The target was an ABM domain-containing protein from an Armatimonadota bacterium.

Target sequence: MYVVIRHFKVDPDMIDETAEVAKNKFLPDLVAIPGFKAYYQLHAGEDEIASVSVFADKAGADASERLARQCIEEHLPDVLLEPPVTIEGDVMIEEVAESFITRA

Starting minibinder sequence: GKPPKNVTLVLDGSLSKRELLRILRDPRKEYREHGNVNVTVEFSSRLSEEQARKVFRYLKAWVAMGVISREKAKEIERRVRRAAQ

This is the structural model for those sequences.
Amino acid sequence: MYVVIRHFKVDPDMIDETAEVAKNKFLPDLVAIPGFKAYYQLHAGEDEIASVSVFADKAGADASERLARQCIEEHLPDVLLEPPVTIEGDVMIEEVAESFITRA
Amino acid sequence: GKPPKNVTLVLDGSLSKRELLRILRDPRKEYREHGNVNVTVEFSSRLSEEQARKVFRYLKAWVAMGVISREKAKEIERRVRRAAQ
């Protein structure tokens, strides 16, 4: 299991547009990557977005990084106000609530 | 290095938020395409304080991304402050 956490500084007026682009232009291709497990995009502050991407392995995570760069360049050029900060790695501890797993 | 691409931002108090946002994205776009830019500002009317604050936010971003120097950003900041008085 491999997780990528990314933090972006963005113009506050672009926050909603980043979510729209992610939902409509990024997610369709992202969920098709072999080993895709989960994605969360957070409004982390006035001018901040964070995302959490979960994959079976690093290869899927790396493919998602290339896809994300392409998507930003095509649909949201120059949206970042600072270089992104990335934290990523192999999962050491995983725990998921049983009620979350058994939702139908 | 490479000769810089000149990027002139024409700033006007009557610009909408969307128009101002579009103008403020030009320096990074040109930097991406040409690798080196010279950013200047021109004013056709007085700026609001809100407009000036948005320009200052982008100056900080351009410095952080290596698009302009800290010295150039201070020069532009001084001009924008005068235009917003």
């Amino acid at each position: 299991m491999y997780v990528v956490i990314r933090h972006f500084k963005v113009d506050p007026d672009m926050i909603d547009e980043t979510a729209e682009v992610a939902k409509n232009k990024f997610l369709p291709d992202l969920v098709a990557i072999p080993g895709f497990k989960a994605y969360y995009q957070l409004h982390a502050g006035e001018d901040e977005i964070a995302s959490v991407s979960v994959f079976a392995d690093k290869a899927g995570a790396d493919a998602s990084e290339r896809l994300a760069r392409q998507c930003i360049e095509e649909h949201l050029p120059d949206v970042l106000l600072e270089p992104p900060v990335t934290i990523e790695g192999d999962v050491m501890i995983e725990e998921v609530a049983e009620s979350f797993i058994t939702r139908a | 290095g490479k000769p810089p691409k000149n990027v002139t931002l024409v700033l006007d108090g009557s610009l909408s938020k969307r128009e101002l946002l579009r103008i403020l994205r030009d320096p990074r776009k040109e930097y991406r395409e040409h690798g080196n830019v010279n950013v200047t500002v021109e004013f056709s009317s007085r700026l609001s304080e809100e407009q000036a604050r948005k320009v200052f936010r982008y100056l900080k971003a351009w410095v952080a991304m290596g698009v302009i120097s800290r010295e150039k950003a201070k020069e532009i900041e001084r001009r924008v402050r005068r235009a917003a008085q």

All structures and binding effects described here were computed rather than measured, and may be mistaken.

The first mutant, R53K, was expected to leave affinity about the same. The binder's Arg53, on helix 2, had no stable contact with the target, and lysine preserved its charge. The mutant's placement on the target was uncertain, and the starting design remained the reference, the best design so far.

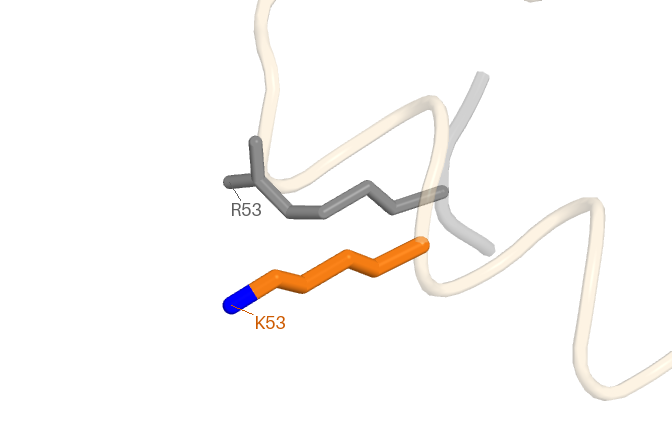
Close-up of R53K, with the old side chain gray and the new one orange; target residues, blue in the close-ups, were too distant to be drawn here. These views use one predicted model apiece and draw its polar contacts as dashes; the text follows the consensus of the predictions, so the two can differ.

With Y58H+A61E, the modelled interface deteriorated. The binder's Tyr58 had hydrogen-bonded to target Asp11, and both Tyr58 and Ala61 had rested against target Leu81. No reliable binding geometry emerged for the mutant. A shorter ring or a charge beside leucine could each have been responsible.

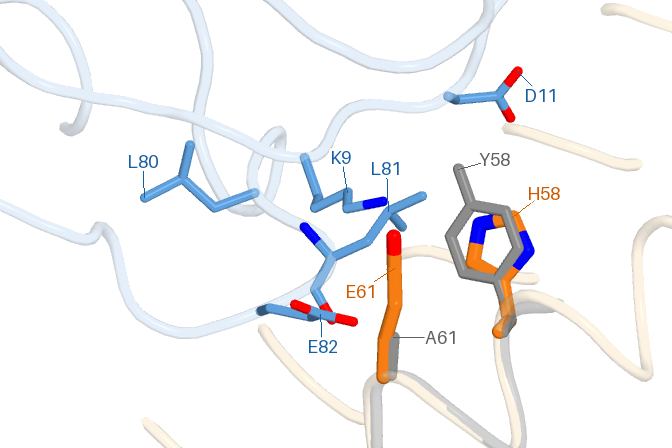
Y58H+A61E laid onto the reference's pose, with target Lys9, Asp11 and Leu80 to Glu82.

L21K+K54R was expected to reduce affinity. On binder helix 1, Leu21 had lain against target Met14, while Lys54 on helix 2 had formed salt bridges with target Asp11 and Asp13. The new contacts were uncertain. Putting a charge at a hydrophobic contact was a plausible cost, although the bulkier arginine may also have mattered.

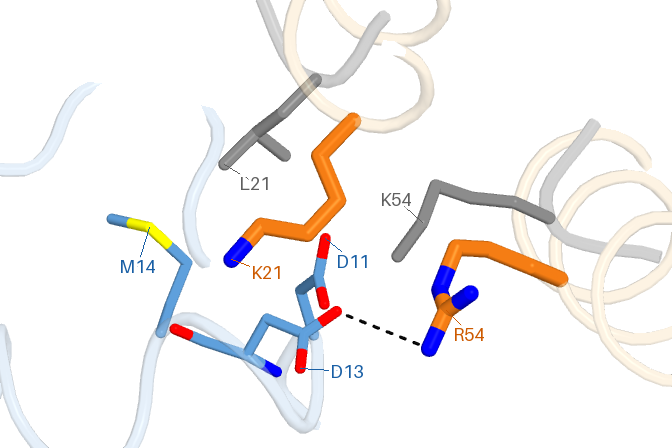
L21K+K54R beside target Asp11, Asp13 and Met14.

The modelled interface deteriorated with L21F+Y58F. One substitution put a rigid ring at the position facing target Met14, and the other removed the hydroxyl that had bonded to target Asp11. Without a dependable model of the complex, crowding and the missing bond both remained possible causes.

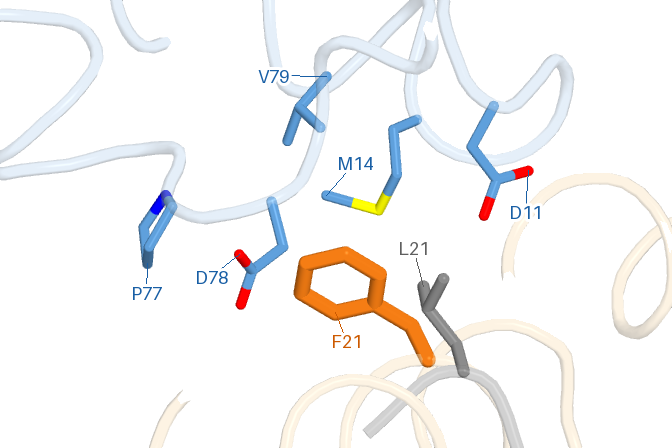
L21F with target Asp11, Met14 and Pro77 to Val79.

L21I+K74A was expected to enhance affinity greatly, and became the reference. Where leucine had touched only target Met14, Ile21 also reached Asp11 and Asp13. Binder Arg18 gained a salt bridge to target Glu17, although binder Glu50 came near the similarly charged Asp13. The binder also lost Lys29's backbone hydrogen bond to target Asp78 and Met65's packing against Glu82 and Pro83. Position 74, on helix 3, had no lasting target contact before or after, so isoleucine's different branching seemed the likelier cause, but neither substitution was tested alone.

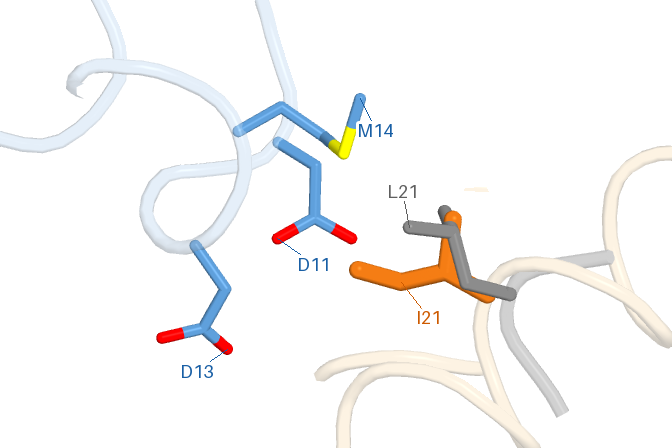
L21I next to target Asp11, Asp13 and Met14.

With R18K+R25M the modelled interface improved, and both substitutions were carried forward. Binder Lys18 gave up the salt bridge to target Glu17. At position 25, arginine's hydrogen bond to the backbone of target Pro77 gave way to methionine packing against Asp78. Neither polar contact therefore seemed essential, and a flexible nonpolar side chain may have suited this target loop, though the credit belonged to the pair.

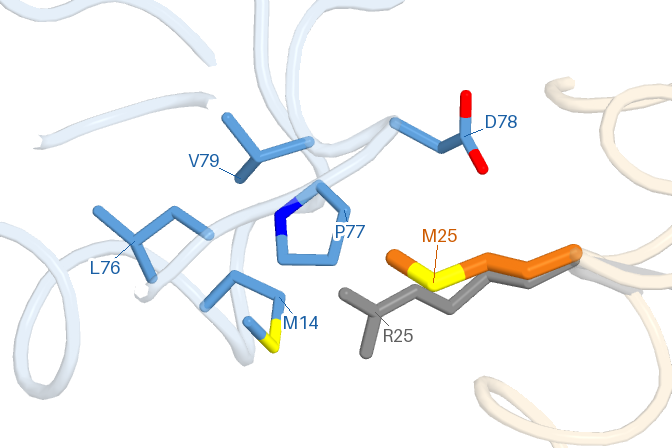
R25M with target Met14 and Leu76 to Val79.

A large reduction in affinity was expected for I21Y+R28Y. Binder Ile21 had fitted against target Asp11 and Met14. Binder Arg28 had paired with the charge of target Asp78 and hydrogen-bonded to the backbone of Asp78 and Leu80. The mutant could not be placed reliably. Tyrosine may have been too bulky at 21, and at 28 it lacked arginine's charge and multiple hydrogen-bond donors.

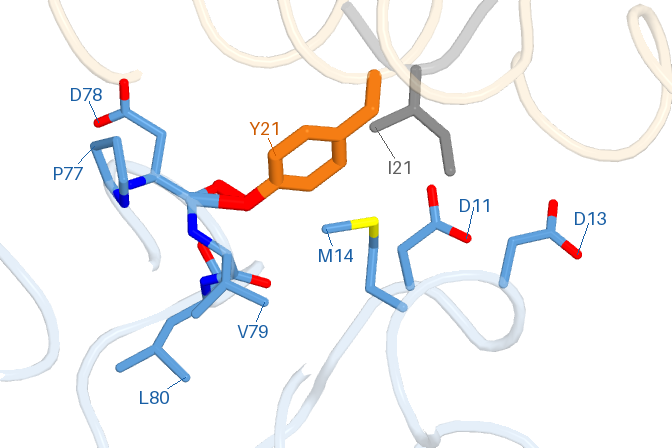
I21Y among target Asp11, Asp13, Met14 and Pro77 to Leu80.

M65Y improved the modelled interface markedly and gave the new reference. Binder Met65 had leaned only on target Leu81. Tyr65 lay across Leu81, Glu82 and Pro83 and hydrogen-bonded to the backbone of Leu80 and Glu82, while binder Met25 gained contact with target Val79. Tyrosine probably suited this site because it combined a broad packing surface with a hydroxyl able to bond to exposed loop backbone.

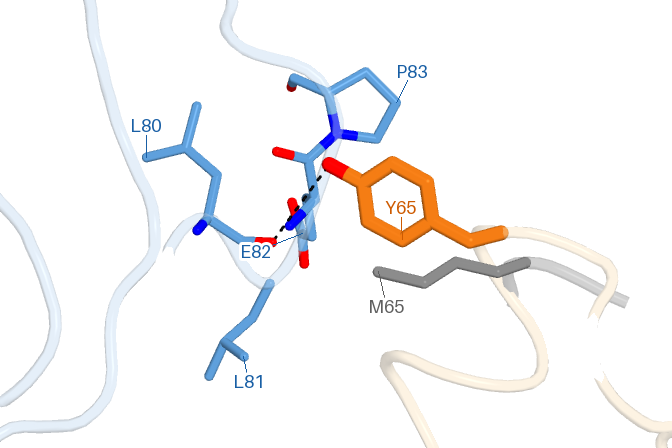
M65Y against target Leu80, Leu81, Glu82 and Pro83.

R32N was expected to reduce affinity. The salt bridge from binder Arg32 to target Asp78 became a hydrogen bond from Asn32. The partner stayed the same, which suggested that a short, neutral amide could not fully replace a long, positively charged side chain beside this acid.

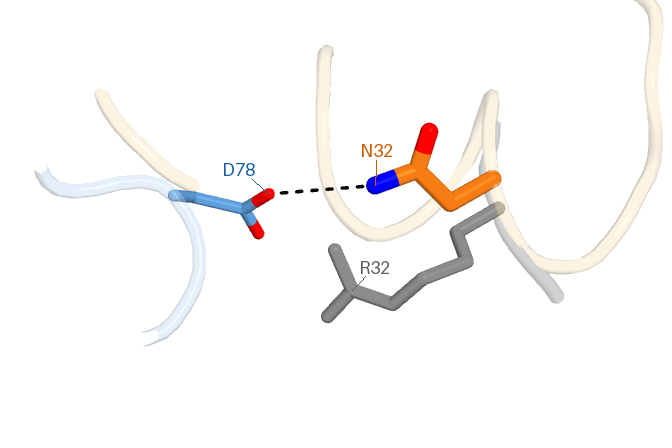
R32N beside target Asp78.

Under M25R+Y65E, the modelled interface deteriorated sharply. Binder position 25 traded packing on target Val79 for its earlier bond to the Pro77 backbone, and Glu65 kept none of tyrosine's contacts. Binder Arg28 also lost its salt bridge to target Asp78, while Arg57 gained one to target Glu46. Losing tyrosine probably mattered, given its effect alone, but the two costs could not be separated.

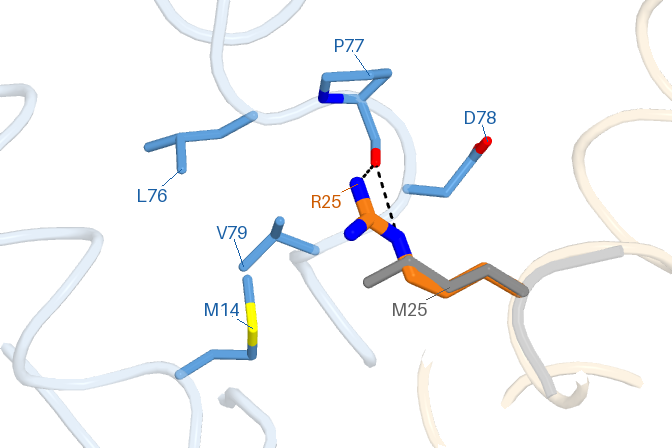
M25R with target Met14 and Leu76 to Val79.

Y58F on its own was expected to reduce affinity. Binder Phe58 still packed against target Asp11 and Leu81 but could not hydrogen-bond to Asp11. Nearby, binder Arg57 switched from target Asp47 to Glu46, and Tyr65 lost its bond to the target's Leu80 backbone. Since only a hydroxyl had been removed, that group appeared to help keep helix 2 aligned on the target.

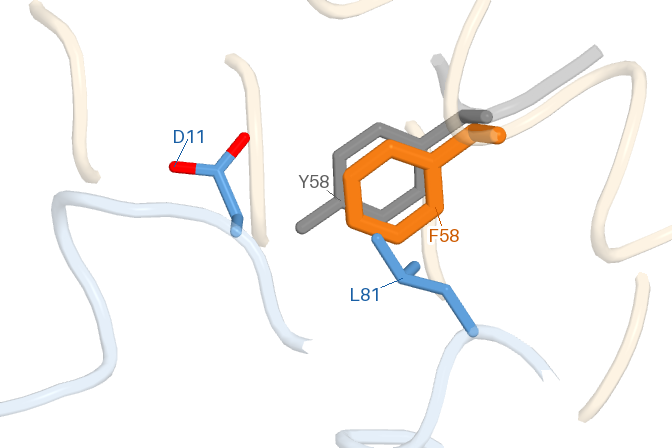
Y58F with target Asp11 and Leu81.

K29D made the modelled interface deteriorate. Binder Lys29 had only grazed target Asp78, but Asp29 set a negative charge close to it, making repulsion a likely explanation. Binder Arg57 also lost contact with target Leu81 and gained a salt bridge to Glu46. Even a position with little direct contact could apparently matter through its charge.

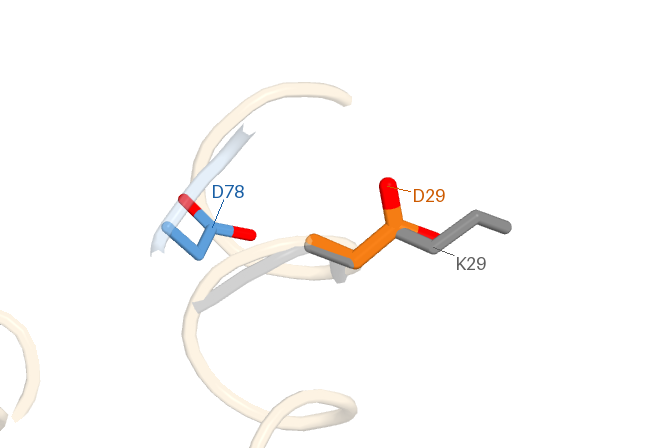
K29D near target Asp78.

I21L+R57M was expected to reduce affinity substantially. Binder Leu21 only brushed target Asp11 and Met14, where isoleucine had packed. Met57 kept contact with target Pro12 and Leu81 and added Asp11, but lost arginine's salt bridge to Asp47. Among other shifts, binder Met25 left target Val79 and Tyr65 lost its bond to target Leu80. Both looser packing and the missing charge may have contributed.

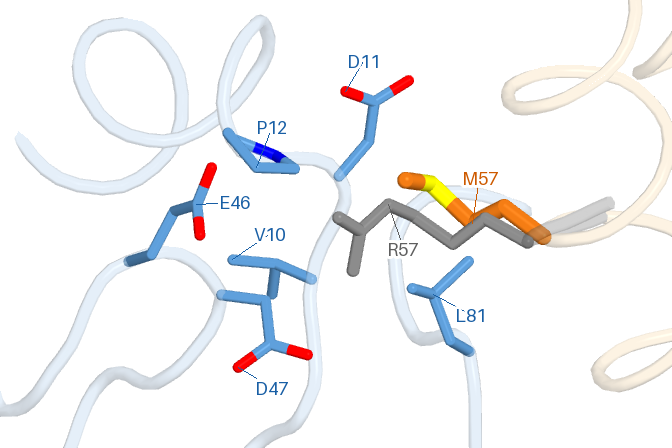
R57M among target Val10 to Pro12, Glu46, Asp47 and Leu81.

The modelled interface deteriorated severely with R32H+K54I. Binder Arg32 had formed a salt bridge with target Asp78, and Lys54 had done so with Asp11 and Asp13. The mutant yielded no trustworthy arrangement to inspect, but mostly neutral histidine and nonpolar isoleucine presumably weakened charge pairing on both helices at once.

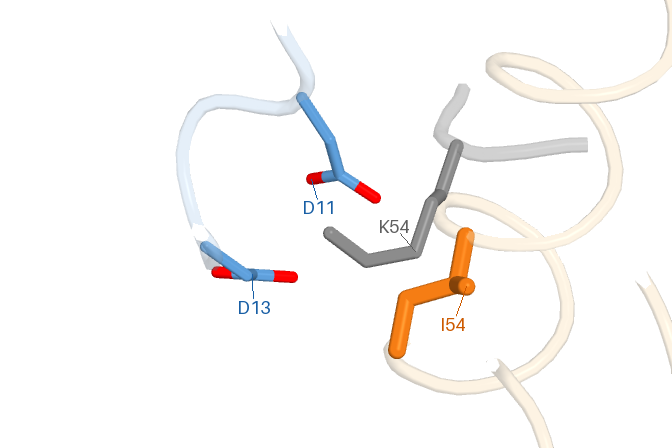
K54I beside target Asp11 and Asp13.

For R28K+Y65L, affinity was expected to be much reduced. Binder Lys28 still touched target Asp78 and bonded to the Leu80 backbone, but lacked arginine's salt bridge and backbone bond to Asp78. Leu65 still covered target Leu81, Glu82 and Pro83, without tyrosine's hydrogen bonds. With the packing partners preserved, the result pointed to the lost polar interactions at one or both sites.

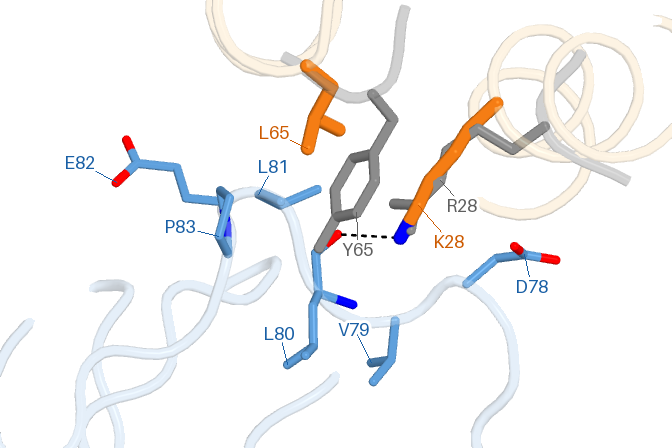
R28K+Y65L along target Asp78 to Pro83.

R32L caused a steep deterioration of the modelled interface. Binder Leu32 made no persistent target contact, so the salt bridge to Asp78 disappeared. The binder also lost Met25's contact with target Val79, Arg28's bond to the Asp78 backbone and Arg57's contact with Leu81, although Arg57 gained a salt bridge to Glu46. The penalty exceeded that of asparagine, perhaps because asparagine had at least kept a polar link to Asp78.

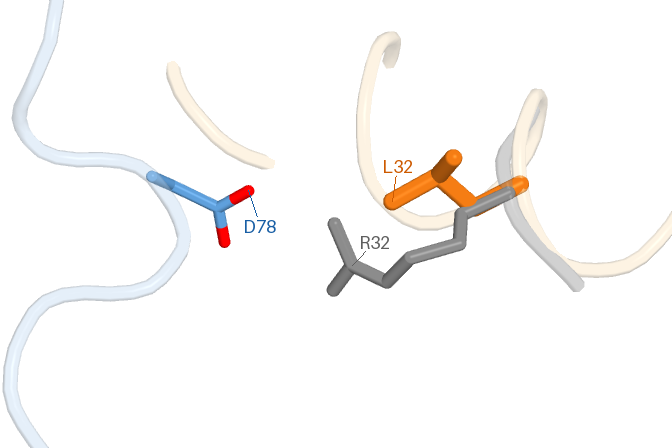
R32L next to target Asp78.

A61V+Y65A was expected to reduce affinity strongly. Both original binder residues had contacted target Leu81, and Tyr65 had also bonded to the neighboring backbone. How the mutant would sit was unclear. Alanine offered neither ring nor hydroxyl, and valine may have crowded Leu81, though its own effect was not isolated.

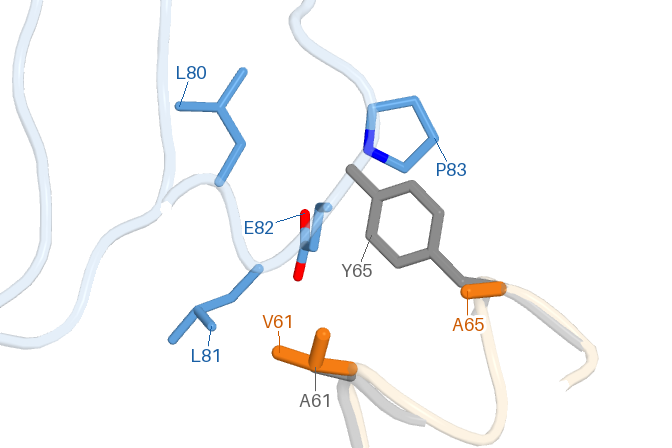
A61V+Y65A laid onto the reference's pose, with target Leu80 to Pro83.

The best design overall carried R18K+L21I+R25M+M65Y+K74A. Its interface was modelled with confidence, and together these substitutions were expected to enhance affinity greatly over the start.

Final sequence: GKPPKNVTLVLDGSLSKKELIRILMDPRKEYREHGNVNVTVEFSSRLSEEQARKVFRYLKAWVAYGVISREKAAEIERRVRRAAQ

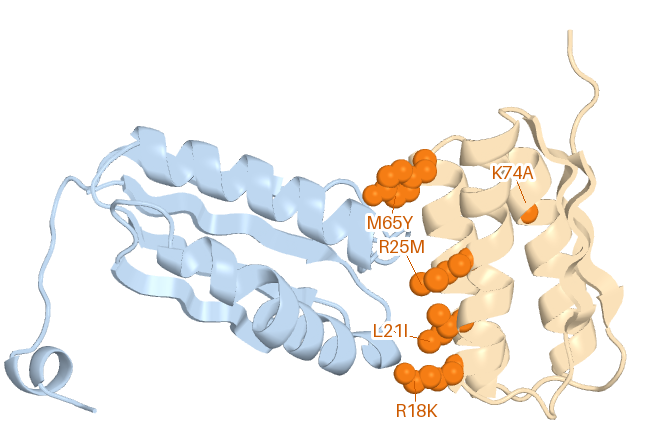
The whole final complex, with the target pale blue, the binder pale orange and the side chains that differ from the start as orange spheres.

The predictions favored a binder that met the target's acidic residues with positive charges from two helices: Arg28 and Arg32 at target Asp78, Lys54 at Asp11 and Asp13, and Arg57 at Asp47. They also favored tyrosines at binder positions 58 and 65, each packing against target Leu81 while hydrogen-bonding, to Asp11 and to the loop backbone respectively. Nonpolar binder residues completed the fit, with Ile21 against target Met14, Met25 against Val79 and the small Ala61 against Leu81. The evidence was clearest for positions 32, 58 and 65, which were changed singly, while the other preferences rested on paired substitutions.

The predictions disfavored an acid at binder position 29, loss of the charge at 32 and loss of the hydroxyl at 58. Less directly, they argued against charged or aromatic residues at 21, neutral ones at 54 and 57, and replacements for Arg28 or Tyr65 that kept the packing but gave up hydrogen bonds to the target's backbone.